A lone tryptophan helps mark out this site. It sits on a helix of phosphopantetheine adenylyltransferase, an enzyme of coenzyme A synthesis, among greasy leucines and isoleucines with a glutamate close by in the sequence. Further along the chain, another stretch of the site offers a cysteine, an arginine and exposed backbone. The binder is a nanobody, which meets the target with its three variable loops, CDR1, CDR2 and CDR3.

Everything here, structures and outcomes alike, comes from computed models; nobody has measured whether any of these designs binds.

Target sequence: MRTAVYAGSFDPPTNGHLWMIEQGLKLFDRLHVAIGSNPSKSYTFDVDTRIAMLQQSLPSCERLTISHFDNRYLVDYAEEVGAHYILRGIRSPNDYEYERVMRHINGDMAPKVTTTFLMPPRDIAELSSSMIKGLTGPEGWQDTVCRYVPAPVMEQLQAHYSK

Starting nanobody: QVQLVESGGGLVQAGGSLTLSCVASGRTDSIRAMGWFRQAPGKEREFVAAITLFFGRTNYADSVKGRFTISRDDAKNTVYLQMNSLKPEETAVYYCAASTGYYLDFRESLYNYWGQGTQVTVSS

Here is the predicted structure of the unmutated complex.
Amino acid sequence: MRTAVYAGSFDPPTNGHLWMIEQGLKLFDRLHVAIGSNPSKSYTFDVDTRIAMLQQSLPSCERLTISHFDNRYLVDYAEEVGAHYILRGIRSPNDYEYERVMRHINGDMAPKVTTTFLMPPRDIAELSSSMIKGLTGPEGWQDTVCRYVPAPVMEQLQAHYSK
Amino acid sequence: QVQLVESGGGLVQAGGSLTLSCVASGRTDSIRAMGWFRQAPGKEREFVAAITLFFGRTNYADSVKGRFTISRDDAKNTVYLQMNSLKPEETAVYYCAASTGYYLDFRESLYNYWGQGTQVTVSS
């Protein structure tokens, strides 16, 4: 049985995240989609809102767990949930540089946890959550942003930015 | 490209039921959501229902909630629309639409491919 953790901020979730989750469910027997906290980062949506957006976009099934963790190393969380795989996305050379370093650190800390990388298709994963938020606000933003995020996320962005 | 072929339209009495199906063919590996729109004579095309193929999440227009059910066969890129308790005002051409994103949205511009439509006629 192969179990993976797909961790991220999901602030907000994007179509790129959904693609990664779809692939994770195709490649592994169980997938933990885990919201992690970074102490140096402020978040637009609280954890419960981010969980709700994911739940409304994803199936309810035993193979998929949506959770959060804070103040913990990802590999320690992976071991707690019985996952021997970490799933990560690479969209750009900058992502590669970061993920290469993290792969080596995680491998040193937990040699039995394997990191797996996927490159999302350009049409759905070009923009990060930060870039999505940067596009939100100007007049007409809804017609632009709706291309990159699922409907539950659009609703939360609309509510947050007051139309 | 992707081709969408609807089937299952026809004539039905008010209060009756009908099942529409839509098969996607061609380069279907990029299709992530499918849905149904309809256009009554003299009216704008309107959203009916949509489903994400892999995830199975659904959205319905308020006017059809509880009476229509969208479903899919994930392995065959096929979606179905079970229409129950049909009303005469639901007489329309029903169009299948498909998206390369995870859209369950009423906005037609988010759907990349469209079928030719199938006629549904609900008699009094």

Residues are numbered sequentially along each chain, not by an antibody scheme. The tryptophan is Trp19, the glutamate Glu22, and the second stretch runs around Cys146 and Arg147. Each design below changes the template, meaning the best design so far, which at first is the starting nanobody.

What happens if the CDR1 arginine gives up its charge? The mutation is R32L. In the template, the binder's Arg32 lies against the target's Ile124.

Prediction: this design scores far below the template, which stays as it is. The model no longer places Leu32 with any confidence. The lost contact doesn't explain this, since leucine should suit isoleucine; the missing positive charge may matter, but that is a guess.

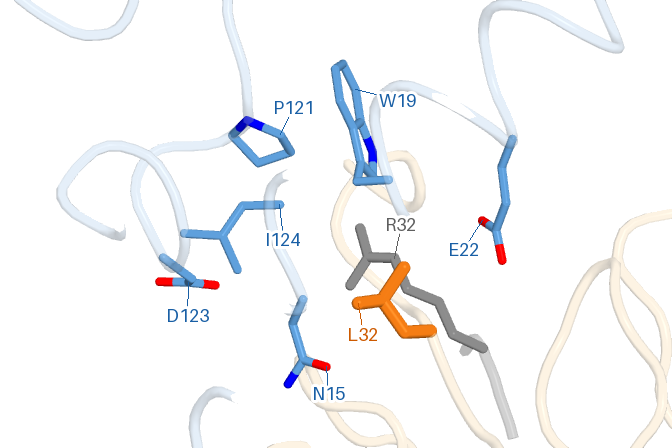
R32L in close-up, with the old side chain in gray, the new one in orange and target residues, including Trp19, Asp123 and Ile124, in blue. Dashes in these pictures mark polar contacts in a single prediction; the text counts only contacts that most of the models share.

Can a short, greasy side chain stand in for a long, charged one in CDR2? The mutation is R57V. The binder's Arg57 hydrogen-bonds to the backbone of the target's Gln56 and touches Gln56, Ser57 and Leu58.

Prediction: the modelled interface improves, and Val57 joins the template. Valine keeps the contact with Leu58 but gives up the hydrogen bond and the other neighbors. Probably a compact hydrophobic group suits Leu58 better than a charged one does.

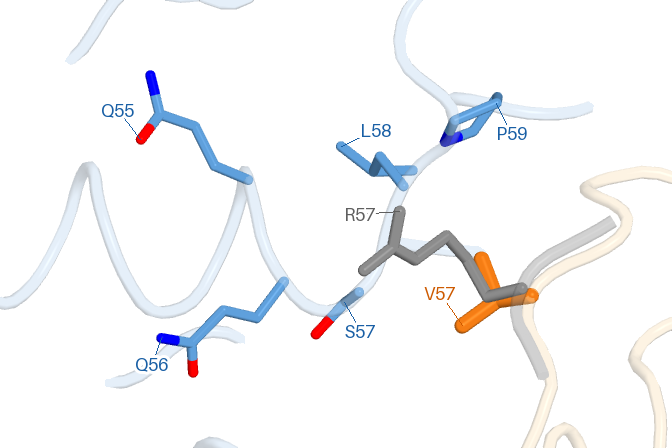
Close-up of R57V beside the target's Gln56, Ser57, Leu58 and Pro59.

Does the CDR2 phenylalanine need its ring, or will any greasy side chain do? The mutation is F55I. The binder's Phe55 nestles among the target's Leu18, Ile21, Glu22, Leu58 and Pro59.

Prediction: by the model, this design is far less likely to bind than the template, which is kept. Ile55 has no reliable placement. Isoleucine is hydrophobic too, so the likely loss is the size and flat aromatic face of phenylalanine.

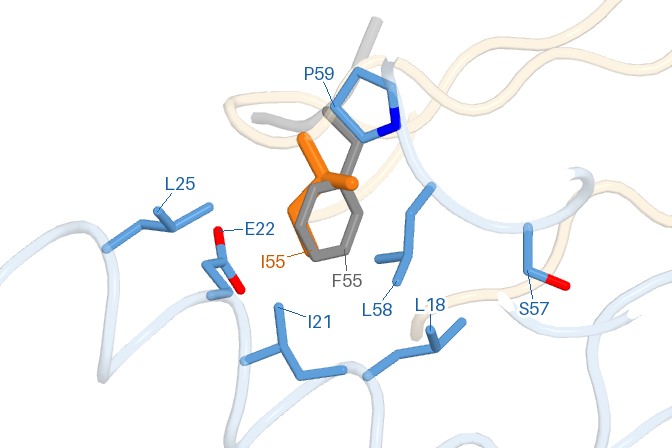
Close-up of F55I among the target's Leu18, Ile21, Leu58 and Pro59.

How much does a small polar residue late in CDR3 contribute? The mutation is S109A, which removes a hydroxyl. The binder's Ser109 has no steady contact with the target in this template.

Prediction: the score holds level with the template, and the mutation isn't carried forward. Ala109 makes just a faint contact with the target's Arg147. With so little touching before or after, a flat result is unsurprising.

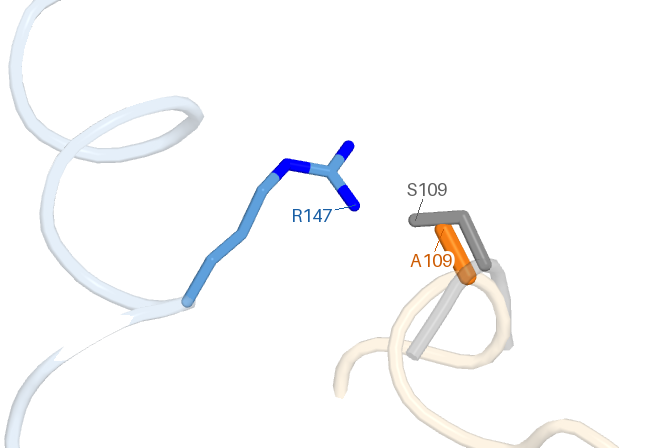
Close-up of S109A near the target's Arg147.

Does the CDR1 leucine fare differently now that Val57 is in place? The mutation is again R32L, and the binder's Arg32 still rests on the target's Ile124.

Prediction: the modelled interface deteriorates sharply, so Arg32 remains in the template. Once more, the leucine can't be placed with confidence. The change at position 57 hasn't made this substitution acceptable, and the contact with Ile124 still doesn't account for the size of the drop.

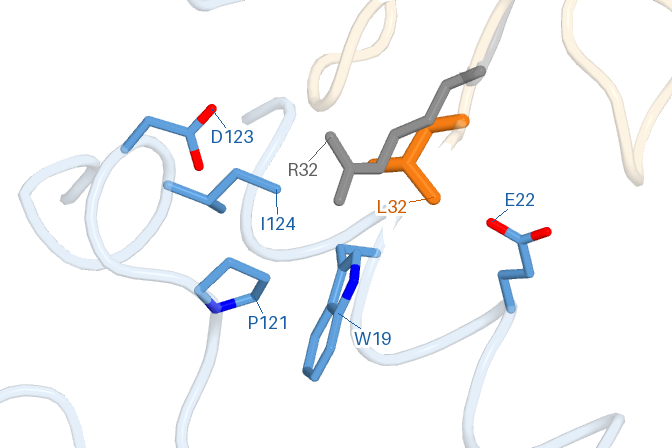
Close-up of R32L on the template carrying Val57, with the target's Trp19, Glu22 and Ile124.

Could a smaller polar residue do the work of a CDR3 tyrosine? The mutation is Y102N. The binder's Tyr102 touches the target's Asn15, Leu18, Trp19 and Ile124, and hydrogen-bonds to Glu22.

Prediction: the design falls far below the template, which keeps Tyr102. The model gives Asn102 no dependable position. Asparagine can still hydrogen-bond, but it lacks the aromatic ring, which is probably what the greasy surface around Trp19 misses.

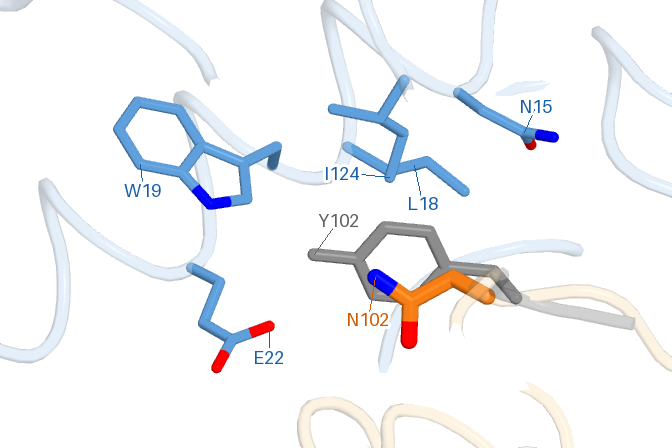
Y102N laid onto the earlier design's pose, with the target's Asn15, Trp19 and Glu22.

What if Phe55 becomes a smaller branched residue? The mutation is F55V. The phenylalanine being replaced still sits against the target's Leu18, Ile21, Glu22, Leu58 and Pro59.

Prediction: binding becomes far less likely, by the model, and the template doesn't change. Val55 finds no trustworthy position. As with isoleucine, the side chain stays hydrophobic but loses bulk and its ring, so greasiness alone appears insufficient here.

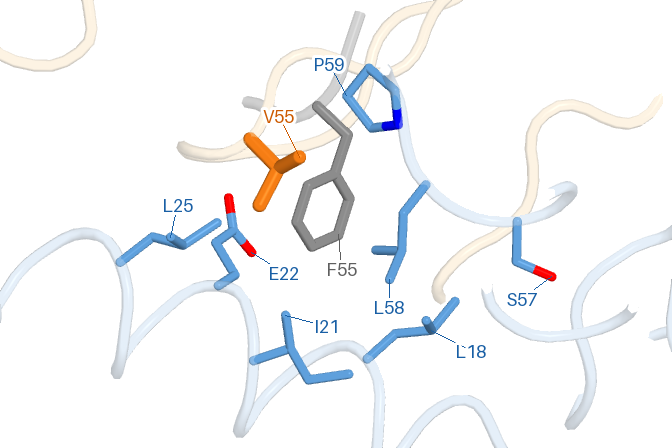
Close-up of F55V with the target's Leu18, Ile21, Leu58 and Pro59.

Would trimming a leucine near the end of CDR3 matter? The mutation is L110V. The binder's Leu110 touches the target's Cys146 and Arg147.

Prediction: this design scores above the template, and Val110 is carried forward. Valine itself keeps only Cys146. Elsewhere, the binder's Tyr103 gains Ala151 but loses Arg147, including a hydrogen bond to its backbone, while Arg107 gains Gln142. These mixed changes don't clearly explain the gain; a slightly smaller side chain may let the loop settle differently.

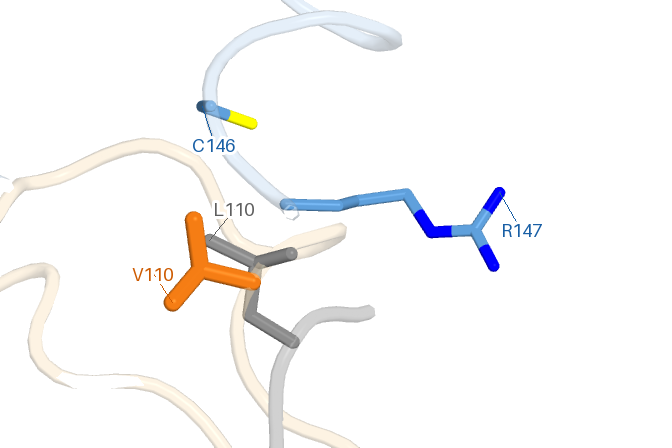
Close-up of L110V beside the target's Cys146 and Arg147.

With Val110 in place, is the original CDR2 arginine worth restoring? The mutation is V57R. The binder's Val57 touches the target's Leu58 and Pro59.

Prediction: the modelled interface deteriorates markedly, and valine stays. Arg57 recovers its hydrogen bond to the backbone of Gln56 and touches Gln56, Ser57 and Leu58. Ser109 gains a hydrogen bond from its own backbone to Arg147, while Arg107 loses Gln142. The likely reading is that added polar contacts don't repay the loss of a compact hydrophobic fit.

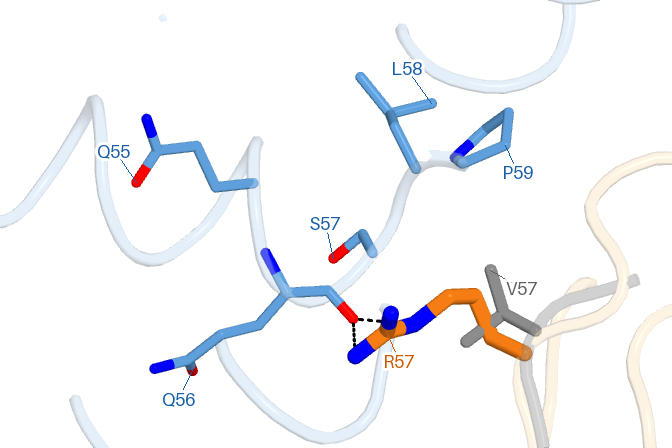
Close-up of V57R with the target's Gln56, Ser57, Leu58 and Pro59.

Can a small hydroxyl replace a large aromatic ring in the middle of CDR3? The mutation is Y103S. The binder's Tyr103 lies against the target's Cys146, Pro150 and Ala151.

Prediction: the design is more likely to bind than the template, by the model, so Ser103 is carried forward. Its side chain hydrogen-bonds to Asn15 and to the backbone of Cys146 and Val149, and its backbone pairs with that of Ala151. Elsewhere, Arg32 now reaches Trp19, and Ser109 hydrogen-bonds to the backbone of Asp143. A small polar residue probably suits this stretch of exposed backbone.

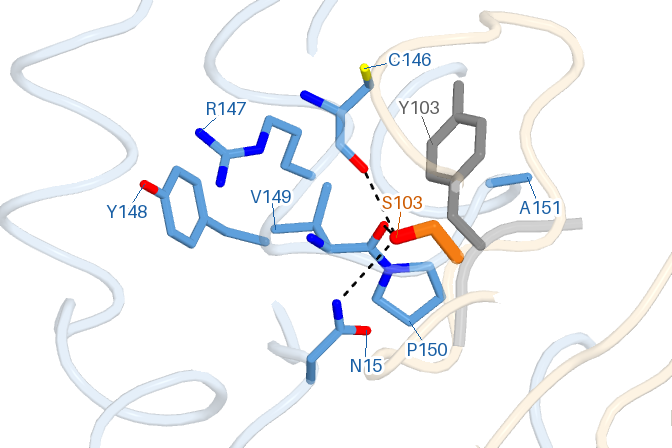
Close-up of Y103S with the target's Asn15, Cys146, Val149 and Ala151.

Could a positive charge in CDR2 exploit the target's glutamate? The mutation is F54R. The binder's Phe54 touches the target's Glu22, Leu25 and Lys26.

Prediction: the score drops far below the template's, and Phe54 is retained. Arg54 still touches Glu22 and Lys26, but it lies near the target's Arg63, a like charge. Arg32 forms a salt bridge with Glu22 while losing Trp19 and Ile124, and Phe55 loses Ile21. Repulsion from Lys26 and Arg63 probably outweighs any attraction to Glu22.

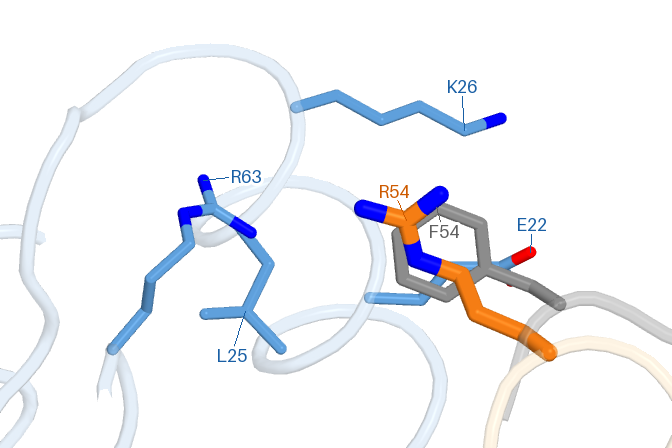
Close-up of F54R with the target's Glu22, Leu25, Lys26 and Arg63.

If valine is compact, what about something smaller still? The mutation is V57A. The binder's Val57 now touches the target's Ser57, Leu58 and Pro59.

Prediction: this design scores below the template, though the fall isn't among the steepest, and valine stays. Ala57 keeps no more than a light touch on Ser57. Alanine is probably too small to cover Leu58 and Pro59.

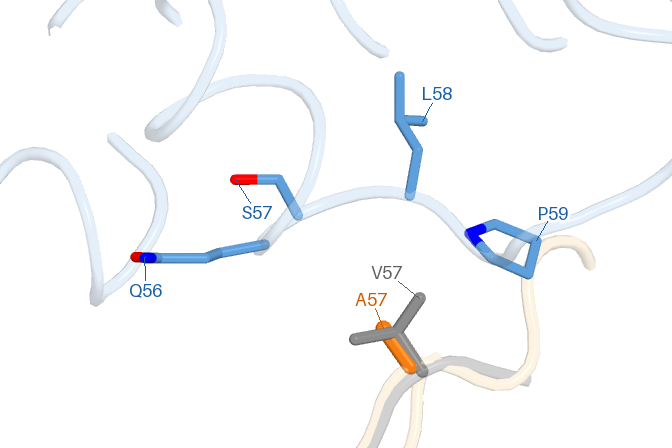
Close-up of V57A with the target's Ser57, Leu58 and Pro59.

Might a long, positively charged side chain pair with Glu22 from position 102? The mutation is Y102K. The binder's Tyr102 touches the target's Asn15, Leu18, Trp19 and Ile124, hydrogen-bonds to Glu22, and makes a backbone hydrogen bond to Asn15.

Prediction: the modelled interface deteriorates severely, leaving the template as it was. Lys102 can't be positioned with confidence. Lysine offers charge but no aromatic ring, and charge alone probably can't satisfy the mostly greasy surroundings.

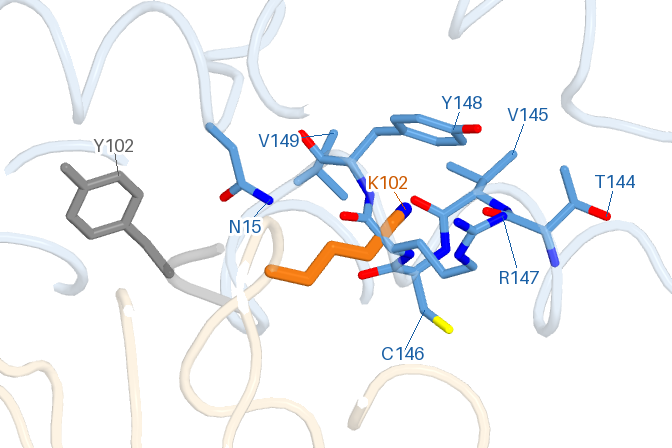
Y102K laid onto the earlier design's pose, with the target's Asn15, Cys146 and Arg147.

Then is a purely hydrophobic residue enough at the same position? The mutation is Y102V, replacing the tyrosine that engages Asn15, Leu18, Trp19, Glu22 and Ile124 on the target.

Prediction: by the model, binding is far less likely than with the template, which keeps its tyrosine. Val102 touches Leu18 alone. Arg32 gains a salt bridge with Glu22 but loses Ile124, and Val110 gains Arg147. Valine is probably too small, and it has no hydroxyl to offer Glu22.

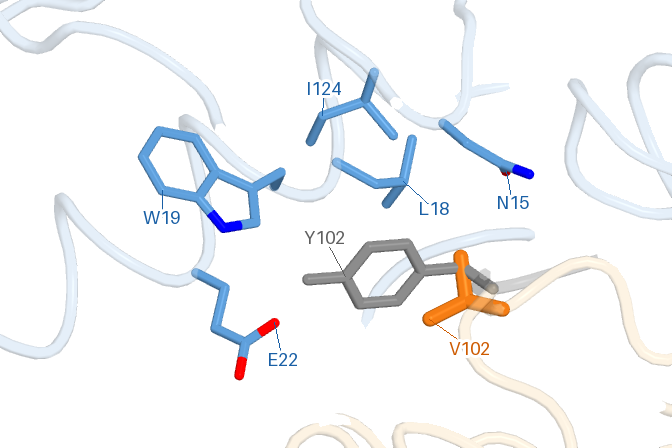
Close-up of Y102V with the target's Leu18, Trp19, Glu22 and Ile124.

How does the edge of CDR3 take a negative charge? The mutation is S109E. The binder's Ser109 now hydrogen-bonds to the backbone of the target's Asp143 and touches Arg147.

Prediction: the score is about the same, and the template keeps serine. Glu109 touches Asp143 and Arg147, with its charge uncomfortably close to that of Asp143. Attraction to the positive Arg147 may offset that repulsion.

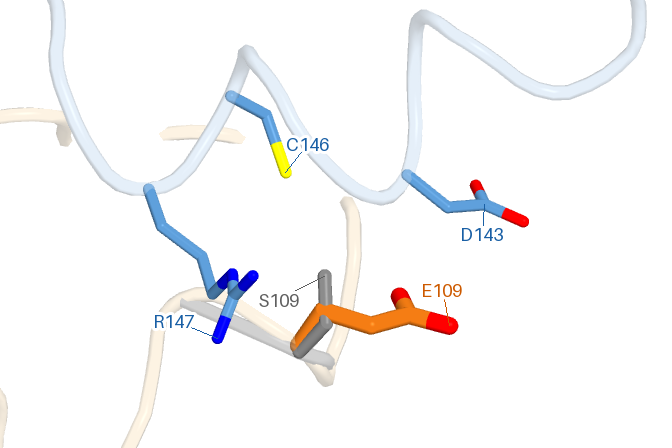
Close-up of S109E with the target's Asp143, Cys146 and Arg147.

Does adding a methyl group while keeping the hydroxyl change anything there? The mutation is S109T, starting from the same contacts with Asp143 and Arg147.

Prediction: there is no real difference from the template, which remains unchanged. Thr109 touches both target residues but loses the hydrogen bond to the backbone of Asp143. That bond probably contributes little to the predicted score.

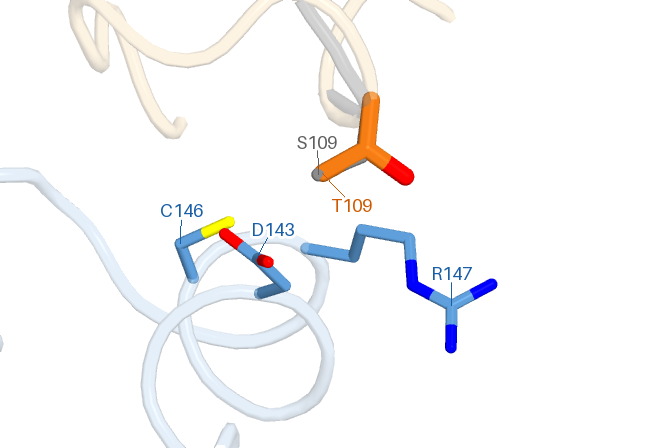
Close-up of S109T with the target's Asp143 and Arg147.

What does an aromatic ring do at position 103 now? The mutation is S103F. The binder's Ser103 hydrogen-bonds to the target's Asn15 and to the backbone of Cys146 and Val149, and pairs backbone to backbone with Ala151.

Prediction: the design scores far below the template, so serine stays. Phe103 touches Asn15 and Arg147, but all those hydrogen bonds disappear. Arg32 also loses Trp19, and Ser109 loses its bond to Asp143. Phenylalanine is bulky and its side chain can't form such hydrogen bonds, which likely explains much of the fall.

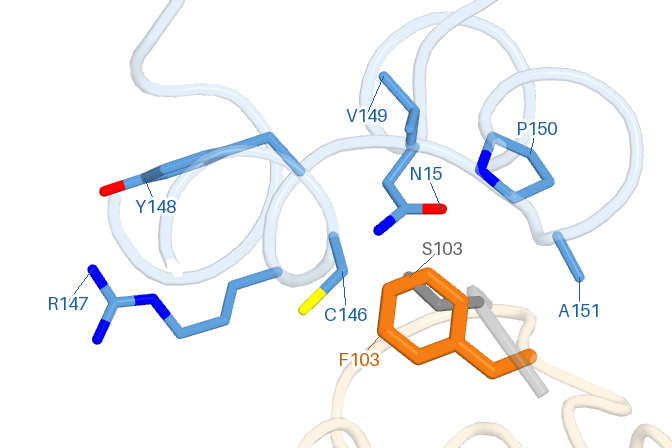
Close-up of S103F with the target's Asn15, Cys146, Val149 and Ala151.

Could arginine, longer and able to hydrogen-bond, replace Tyr102? The mutation is Y102R, set against the tyrosine's contacts with Asn15, Leu18, Trp19 and Ile124 and its hydrogen bond to Glu22.

Prediction: the modelled interface deteriorates heavily, and the template holds. Arg102 has no confident placement. Like lysine, it brings positive charge without an aromatic ring, probably a poor exchange beside Leu18 and Trp19.

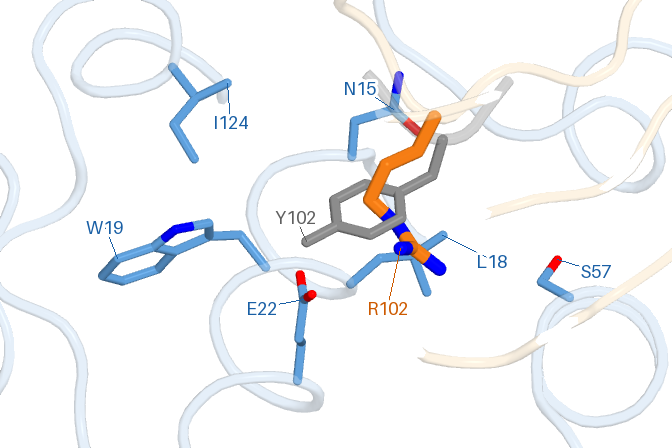
Close-up of Y102R with the target's Leu18, Trp19, Glu22 and Ile124.

The best design overall therefore carries R57V, L110V and Y103S. By the model, it is far more likely to bind than the starting nanobody, and its predicted interface is confident.

Final nanobody: QVQLVESGGGLVQAGGSLTLSCVASGRTDSIRAMGWFRQAPGKEREFVAAITLFFGVTNYADSVKGRFTISRDDAKNTVYLQMNSLKPEETAVYYCAASTGYSLDFRESVYNYWGQGTQVTVSS

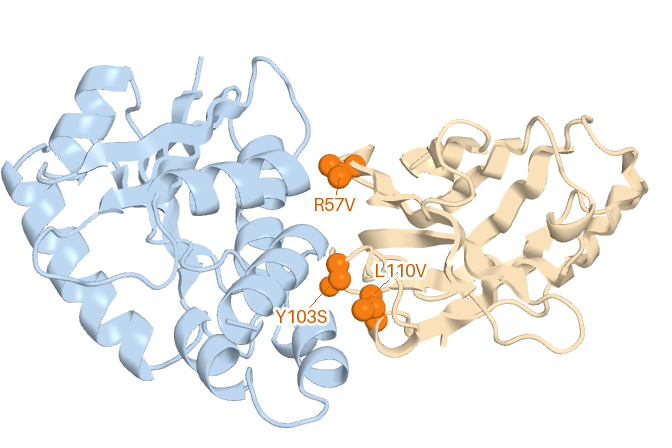
The whole final complex, with the target in pale blue, the binder in pale orange and the side chains that differ from the start as orange spheres.

What does this target want from a binder? The predictions favor a greasy, aromatic core with small, well-placed groups around it. Tyr102 is the clearest anchor: asparagine, lysine, valine and arginine all fail badly there, so a ring and a hydroxyl together look important beside Trp19 and Glu22. Phe55 also appears to need its ring, since isoleucine and valine both fall far short. Phe54 should stay hydrophobic; arginine, the only alternative tried, sits too near Lys26 and Arg63.

At position 57, the predictions favor valine, with arginine too polar and alanine too small. Position 103 favors a small hydroxyl that can bond with Asn15 and the nearby backbone, not a bulky ring. Valine beats leucine at 110, though the contacts don't say clearly why. Arg32 is worth keeping, as leucine fails on two templates, but the reason remains open. Position 109 tolerates alanine, glutamate and threonine, so it is a sensible place for changes made for other purposes. Arg107, which forms a salt bridge with the target's Asp143 in the final model, is untested. Above all, avoid trading the aromatic residues at 55 and 102 for smaller or charged ones.